The surface that the binder covered on its target, a polyketide cyclase from Pseudomonadota, was formed by strands and helices bearing aromatic and methionine side chains, with charged loops at its edges. The binder was a 67-residue minibinder with three helices. All structures and outcomes described here were computed, and none was tested by experiment.

Target sequence, possibly a single domain of the protein: MTVRSVNHATIRVERTYDASPERVFAAWSSVEALLRWNAMGDDWHMAYDHFDFRVGGGEVFRFGKTGGETYISTGSYQDIVPNERIISAGTMRRETTPISSSIVTVDLAPAGKGCRLVLTEQAAFLDDEDKPEYRQAGWSAMLDNLGEALKNQGAPV

Starting binder sequence: SKSGPSGFAAYALLMQLMRLLEKADNPEEMEDALRAILAEAKRYGLSDEILQRLRDIYEEYIRKREQ

Here is the predicted structure of the unmutated complex.
């Protein structure tokens, strides 16, 4: 018998960037931008099977270490306010096993000449297959990488 | 001069360590798993916070196995 459970948790990560809200928003709005600041080495794969950045549009992407397990994120955009807010909802699987379902909110606000970003994930972590603290660590590293990418380019990310 | 490490890699390495420890048959395999994952994390330039989280996972797992 499989013991089933749901662990609900909220993850919040905040960063302030020396880039305008428009530049920060652009980093989330195309596959080219997303892949640029999420670039991975030769030992990893990441690819979008689908990306439709509009309310009601969807995304499917996969990533993982070569020779290891593949993670698949499937989601849809629930709200997009240009330069201000992105809300998506979706499910993460490890191979064929669902491990979490969540709502992710990216809020952007001016901070002087820069931008304050707050990412909030409200998630149901399924059957102890995933942990909130691992997800938070991943988001923290991801948002640090965004900061580095924003420093290295004068044009949209 | 390279892009910074991917947040997806950080997440995947934390998950991978947990799963390797669950499959390990002896302390040597557990230590090898931690060493390999830490080396990978350092190579990708992951933060000290993530490196410490990896060690915390290992220590917690070892503590539970001693129960």

In the starting model, the binder's first helix lay across this surface, assisted by the N-terminal loop and parts of the other helices. Each mutant was made from, and compared with, the best design up to that point, called the parent sequence. All changes refer to the binder.

## Mutant 1: G4T, R19W, I50V

Checked in silico, G4T, R19W and I50V together looked like a downgrade. On the first helix, W19 still rested against target R94 but lost the arginine's salt bridge to target E69. Loop residue T4 gained contact with target N145, while V50, on the third helix, lost a marginal contact with target A137. The missing salt bridge was a plausible cost, although no change was tested alone.

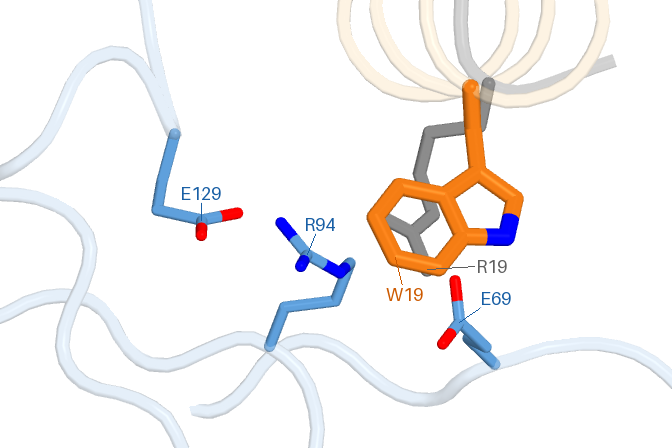
R19W beside target E69, R94 and E129, with the old side chain gray, the new one orange and target residues blue. Only one of the repeated predictions is pictured each time, with dashes for its possible hydrogen bonds; the text goes by what most predictions agree on, which may be fewer bonds.

## Mutant 2: S6N, L14K, Y44E

Swapped into the parent sequence, S6N, L14K and Y44E impaired predicted binding. The mutant could not be placed reliably on the target. Previously, S6 had touched target M40, L14 had lain against target Y134, and Y44, on the second helix, had contacted and hydrogen-bonded to target W44. Charged side chains probably made poor partners for those aromatic rings.

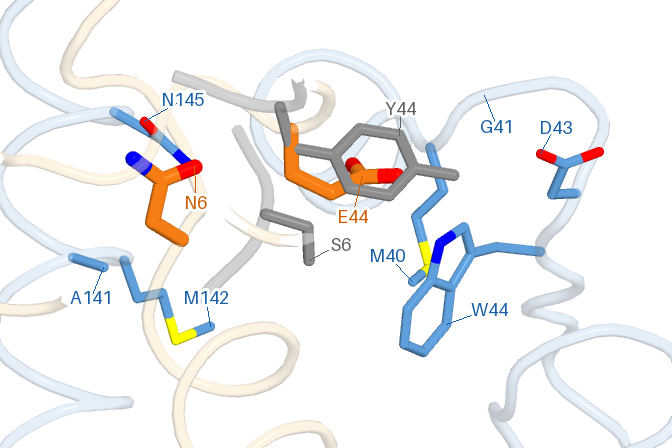
Y44E and S6N, laid onto the parent's pose, near target M40, D43 and W44.

## Mutant 3: L13K

L13K seemed to diminish predicted affinity. L13, on the first helix, had rested against target W44, and with lysine there no dependable binding geometry emerged. As the only change, it suggested that this tryptophan preferred a nonpolar neighbour to a charge that would be costly to bury.

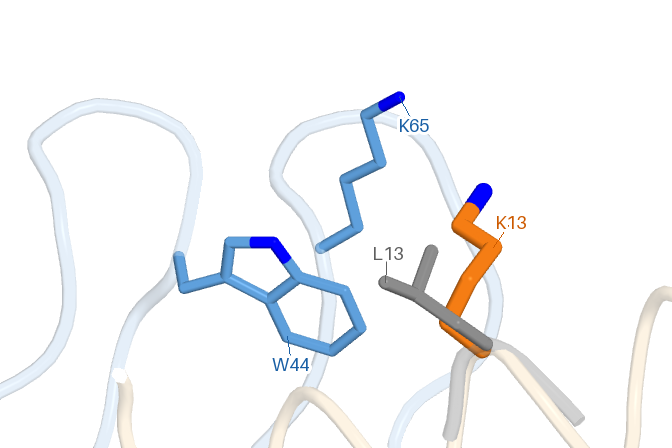
L13K beside target W44 and K65.

## Mutant 4: G4N, S6V, R19D

The set G4N, S6V and R19D underperformed the parent sequence in the predictions. Its placement was uncertain, leaving only the old contacts as a guide: G4 had grazed target N145, S6 had met target M40, and R19 had paired with target E69. Aspartate may have turned that last attraction into repulsion, but the loop changes could also have contributed.

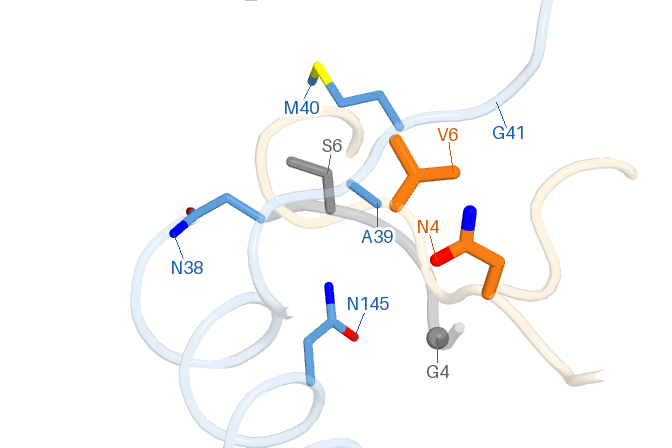
S6V and G4N near target N38, M40 and N145.

## Mutant 5: P5L, L14E, R53P

On computational assessment, P5L, L14E and R53P looked like a step backward. No reliable complex was obtained. In the parent, the P5 backbone had hydrogen-bonded to target N145, L14 had covered target Y134, and R53 had just reached target E133. Glutamate removed a hydrophobic partner for the tyrosine, and proline may have distorted the third helix.

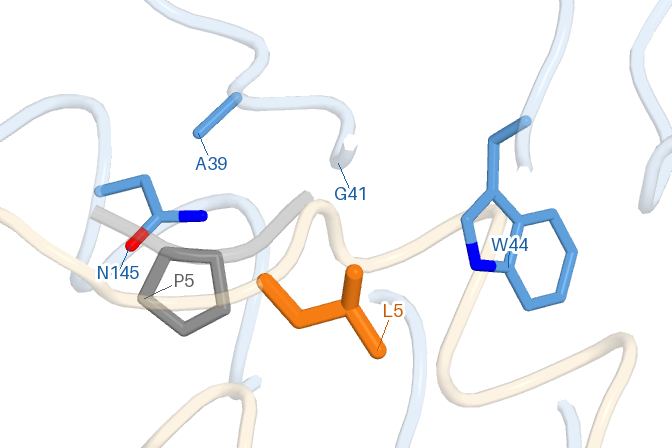
P5L near target A39, G41, W44 and N145.

## Mutant 6: F8Y, A10E, L14A

Introduced into the parent sequence, F8Y, A10E and L14A weakened modelled binding. The binder's position became uncertain. F8 had occupied a largely nonpolar pocket of target N38, M46, F61, F63 and M142, and A10 had skimmed target A137 and A141. A buried hydroxyl, a charge beside those alanines or reduced cover of target Y134 could each have been responsible.

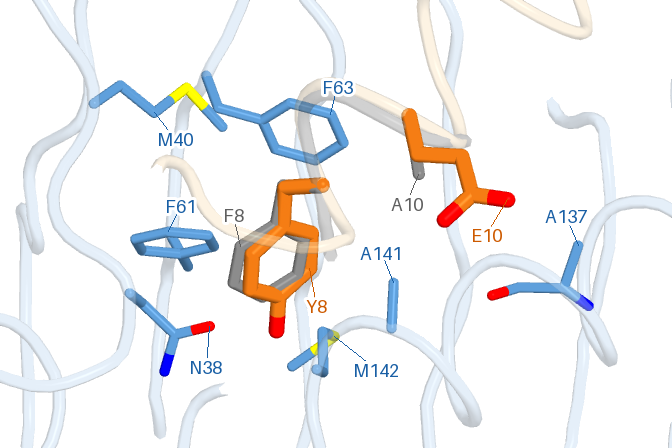
F8Y and A10E among target F61, F63, A137, A141 and M142.

## Mutant 7: A9M

A9M seemed to enhance predicted affinity greatly, and it was carried forward. Both side chains contacted target W44 from the first helix, but the longer, flexible methionine presumably covered the ring more fully. Nearby, binder E40 gained a hydrogen bond to target W44, while binder Y44 gave up its own, bonded to the target D43 backbone and met target G41. The improvement came despite binder Y11 losing a hydrogen bond to target R135 and binder M15 leaving target Y71.

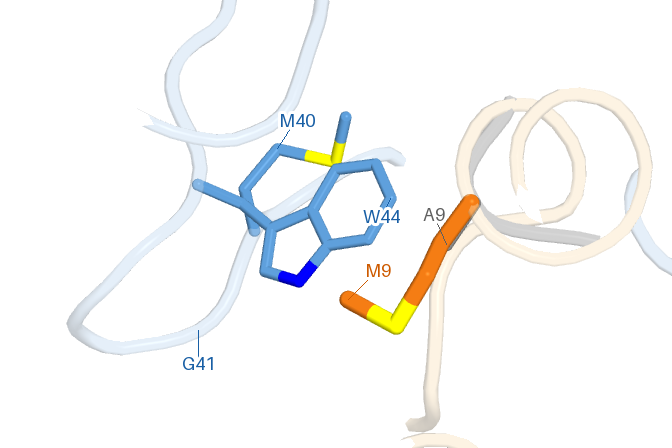
A9M beside target M40, G41 and W44.

## Mutant 8: Y11W, M15V, L21A

Y11W, M15V and L21A jointly outperformed the parent sequence in the calculations, and all were retained. On the first helix, W11 kept the tyrosine's contacts with target F63, Y71, D130, Y134 and R135, including the hydrogen bond to D130, and also reached target M92 and I99. V15 largely withdrew from target D130 and Y134, and position 21 made no lasting contact before or after. Better filling of the cavity by the larger ring was the likeliest explanation, though it was not isolated.

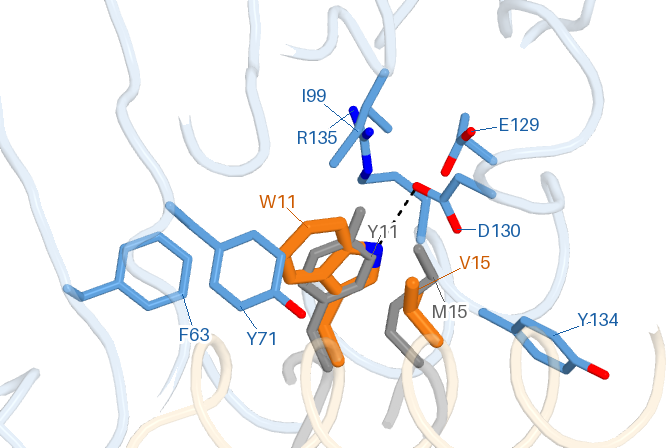
Y11W and M15V among target F63, Y71, I99, D130 and Y134.

## Mutant 9: V15I, R19E, R53S

Examined in silico, V15I, R19E and R53S appeared to make a poorer binder. I15 settled against target D130, whereas S53 lost the arginine's contact with target A137. E19 formed a salt bridge to target R94 but now faced the like charges of target E69 and E129. That mostly acidic patch may have suited arginine better.

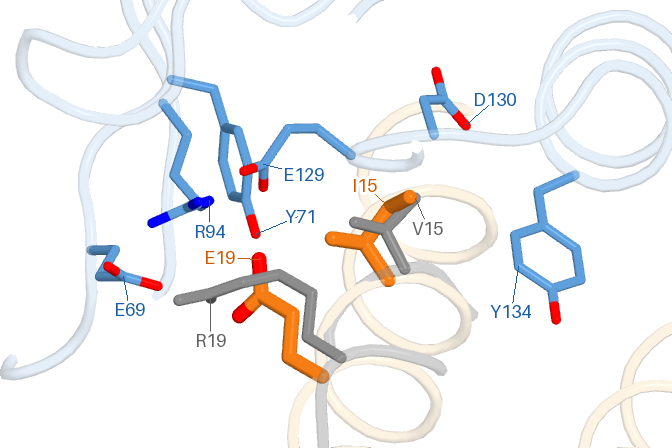
R19E and V15I near target E69, R94, E129 and D130.

## Mutant 10: S6N, F8S, A10L

Placed in the parent sequence, S6N, F8S and A10L severely impaired predicted binding. N6 stayed against target M40 and hydrogen-bonded to the backbone of target N38 and A39, while L10 reached target A137. S8, however, touched only F63 in the target pocket that phenylalanine had filled. The vacated space probably dominated, although binder Y44 also lost contact with target W44.

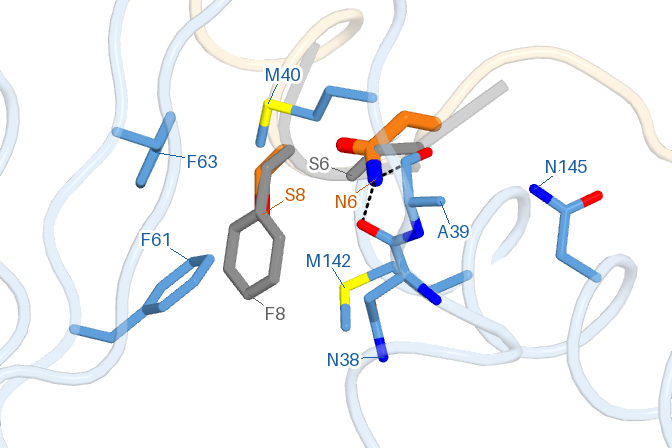
F8S and S6N near target N38, M40, F61, F63 and M142.

## Mutant 11: L46Q

L46Q seemed to leave predicted affinity intact, and it was not adopted. Neither side chain at this loop position engaged the target persistently, which probably explained the tolerance. Elsewhere, contacts were gained with target M40 and lost with target N38 and W44, to no evident net effect.

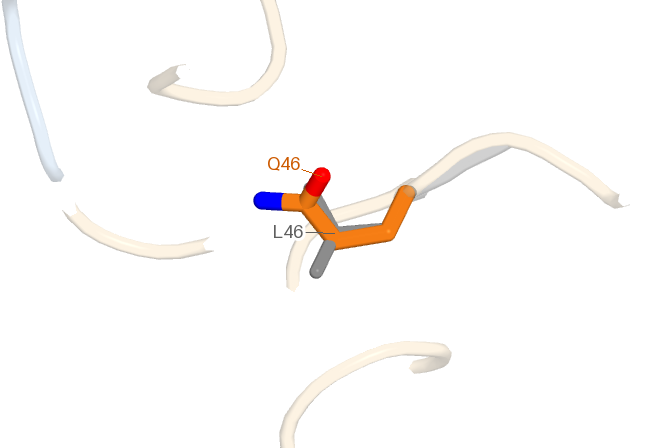
L46Q, with no target residue near enough to be drawn.

## Mutant 12: S3K, G4K, E40D

The set S3K, G4K and E40D surpassed the parent sequence in the predictions and replaced it. Positions 3 and 4 had only brushed the target. K3 now formed a salt bridge with target D42, while K4 lay against target M40 and hydrogen-bonded to the backbone of target R36 and M40. On the second helix, the shorter D40 kept the salt bridge to target K65 but lost target W44 and sat near the like-charged target D43. The gain plausibly came from anchoring the N-terminal loop.

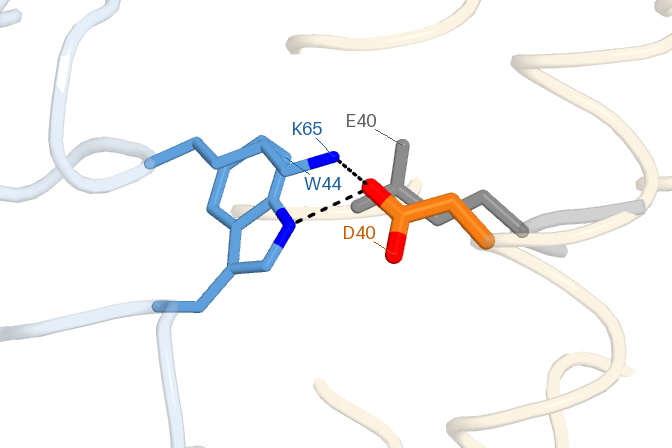
E40D beside target W44 and K65.

## Mutant 13: L13Y

Checked computationally, L13Y looked like a downgrade. Tyrosine preserved the contact with target W44 and added a hydrogen bond to it, but binder K4 and S6 lost their hydrogen bonds to the backbone of target R36, M40 and N38. The bulkier ring may have shifted the binder enough to loosen its loop.

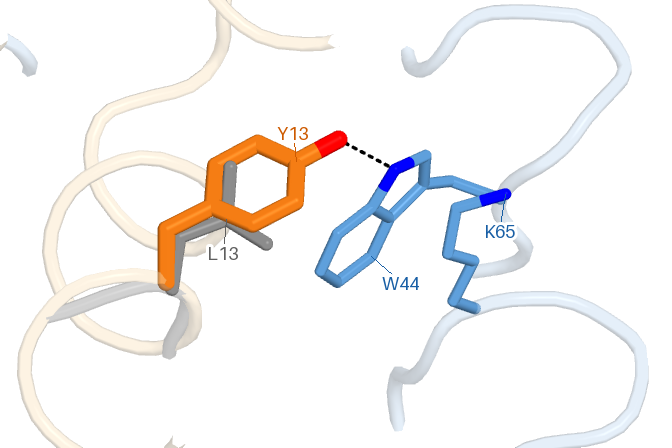
L13Y next to target W44 and K65.

## Mutant 14: M9Q, L13M, I62L

Substituted into the parent sequence, M9Q, L13M and I62L sharply reduced modelled binding. Q9 kept methionine's contacts with target M40 and W44, M13 scarcely reached that tryptophan, and position 62 remained outside the interface. Binder K3 and K4 also lost contacts. A polar amide and looser packing probably degraded the hydrophobic cover of target W44, though their effects could not be separated.

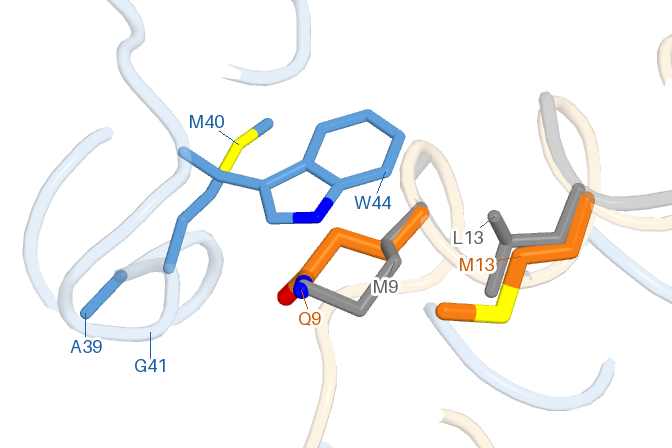
M9Q and L13M near target M40, G41 and W44.

## Mutant 15: D40E

D40E appeared to leave computed affinity about the same, so D40 stayed. Glutamate regained the hydrogen bond to target W44 as binder Y44 lost one to that residue's backbone, and either acid paired with target K65. This reversal implied that the lysines, singly or together, had driven the gain in mutant 12.

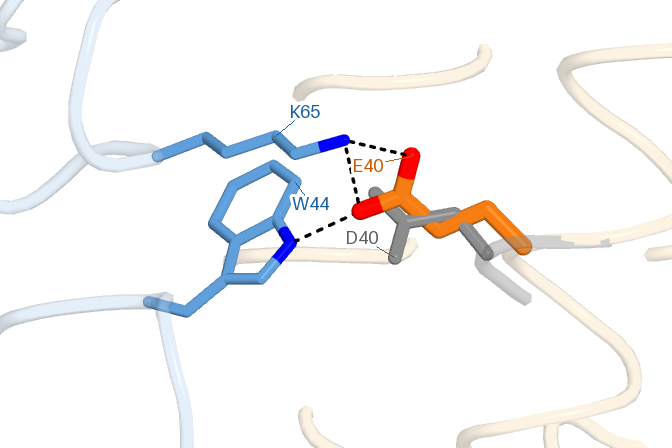
D40E beside target W44 and K65.

## Mutant 16: K4R, F8G, R19A

K4R, F8G and R19A together fell far short of the parent sequence in the predictions. R4 left target R36 and M40 to pair with target E148, and binder K3 lost target D42. G8 hardly met target F63 and M142, while A19 forfeited the salt bridges to target E69 and E129. The empty pocket echoed mutant 10, but any of these losses could have mattered.

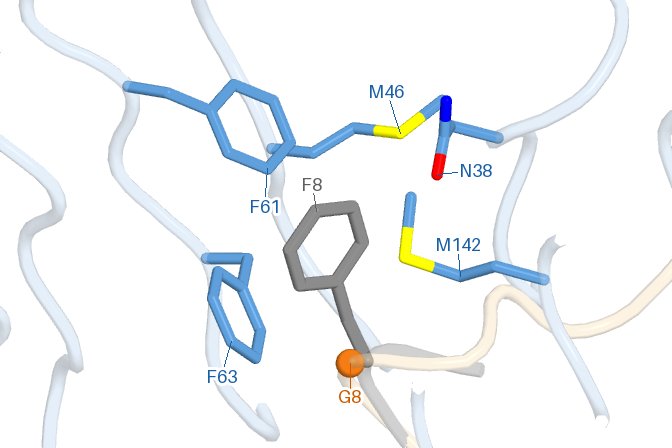
F8G among target N38, M46, F61, F63 and M142.

## Mutant 17: S6K, F8N, W11K

Evaluated in silico, S6K, F8N and W11K looked like a major downgrade. The mutant had no well-defined position on the target. S6 had held target N38 and M40, while F8 and W11 had filled adjoining sites around target F63. Replacing both rings with polar side chains probably removed the hydrophobic centre of the interface.

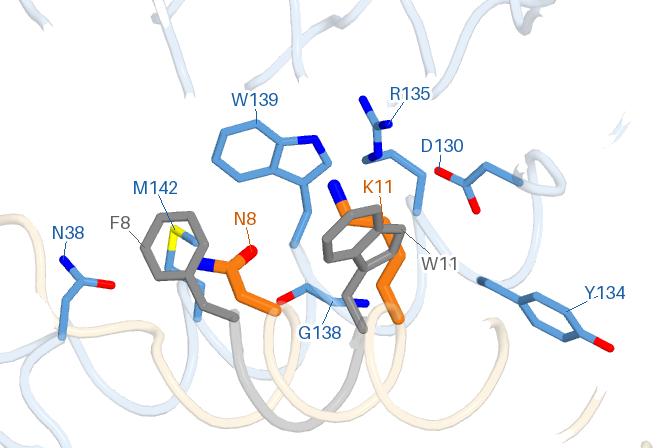
W11K and F8N, laid onto the parent's pose, near target N38, D130, Y134 and M142.

## The resulting design

Mutant 12 was the best design overall, with a confidently modelled interface and far better predicted binding than the start. It carried S3K, G4K, A9M, Y11W, M15V, L21A and E40D.

Final binder sequence: SKKKPSGFMAWALLVQLMRLAEKADNPEEMEDALRAILADAKRYGLSDEILQRLRDIYEEYIRKREQ

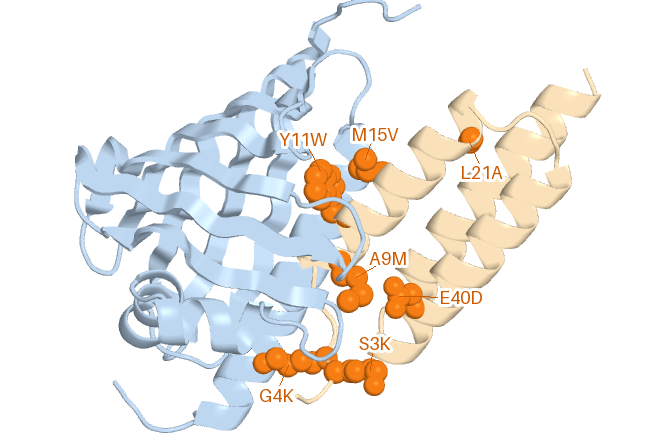
The final complex, with the target pale blue, the binder pale orange and side chains that differ from the start as orange spheres.

The predictions favored a hydrophobic face on the binder's first helix, with phenylalanine at position 8 in the pocket around target F61 and F63, tryptophan at 11 reaching target M92 and I99, and leucine at 14 against target Y134. The clearest evidence, from single changes, supported methionine at 9 and leucine at 13, both against target W44. Around this core, the favored designs had lysines at 3 and 4, arginine at 19 facing target E69 and E129, either acid at 40 facing target K65, and tyrosine at 44.

The predictions disfavored lysine or tyrosine at position 13. With less certainty, because the changes came in combinations, they also argued against small or polar residues at 8, glutamine at 9, charges at 11, 14 or 44, and giving up the arginine at 19.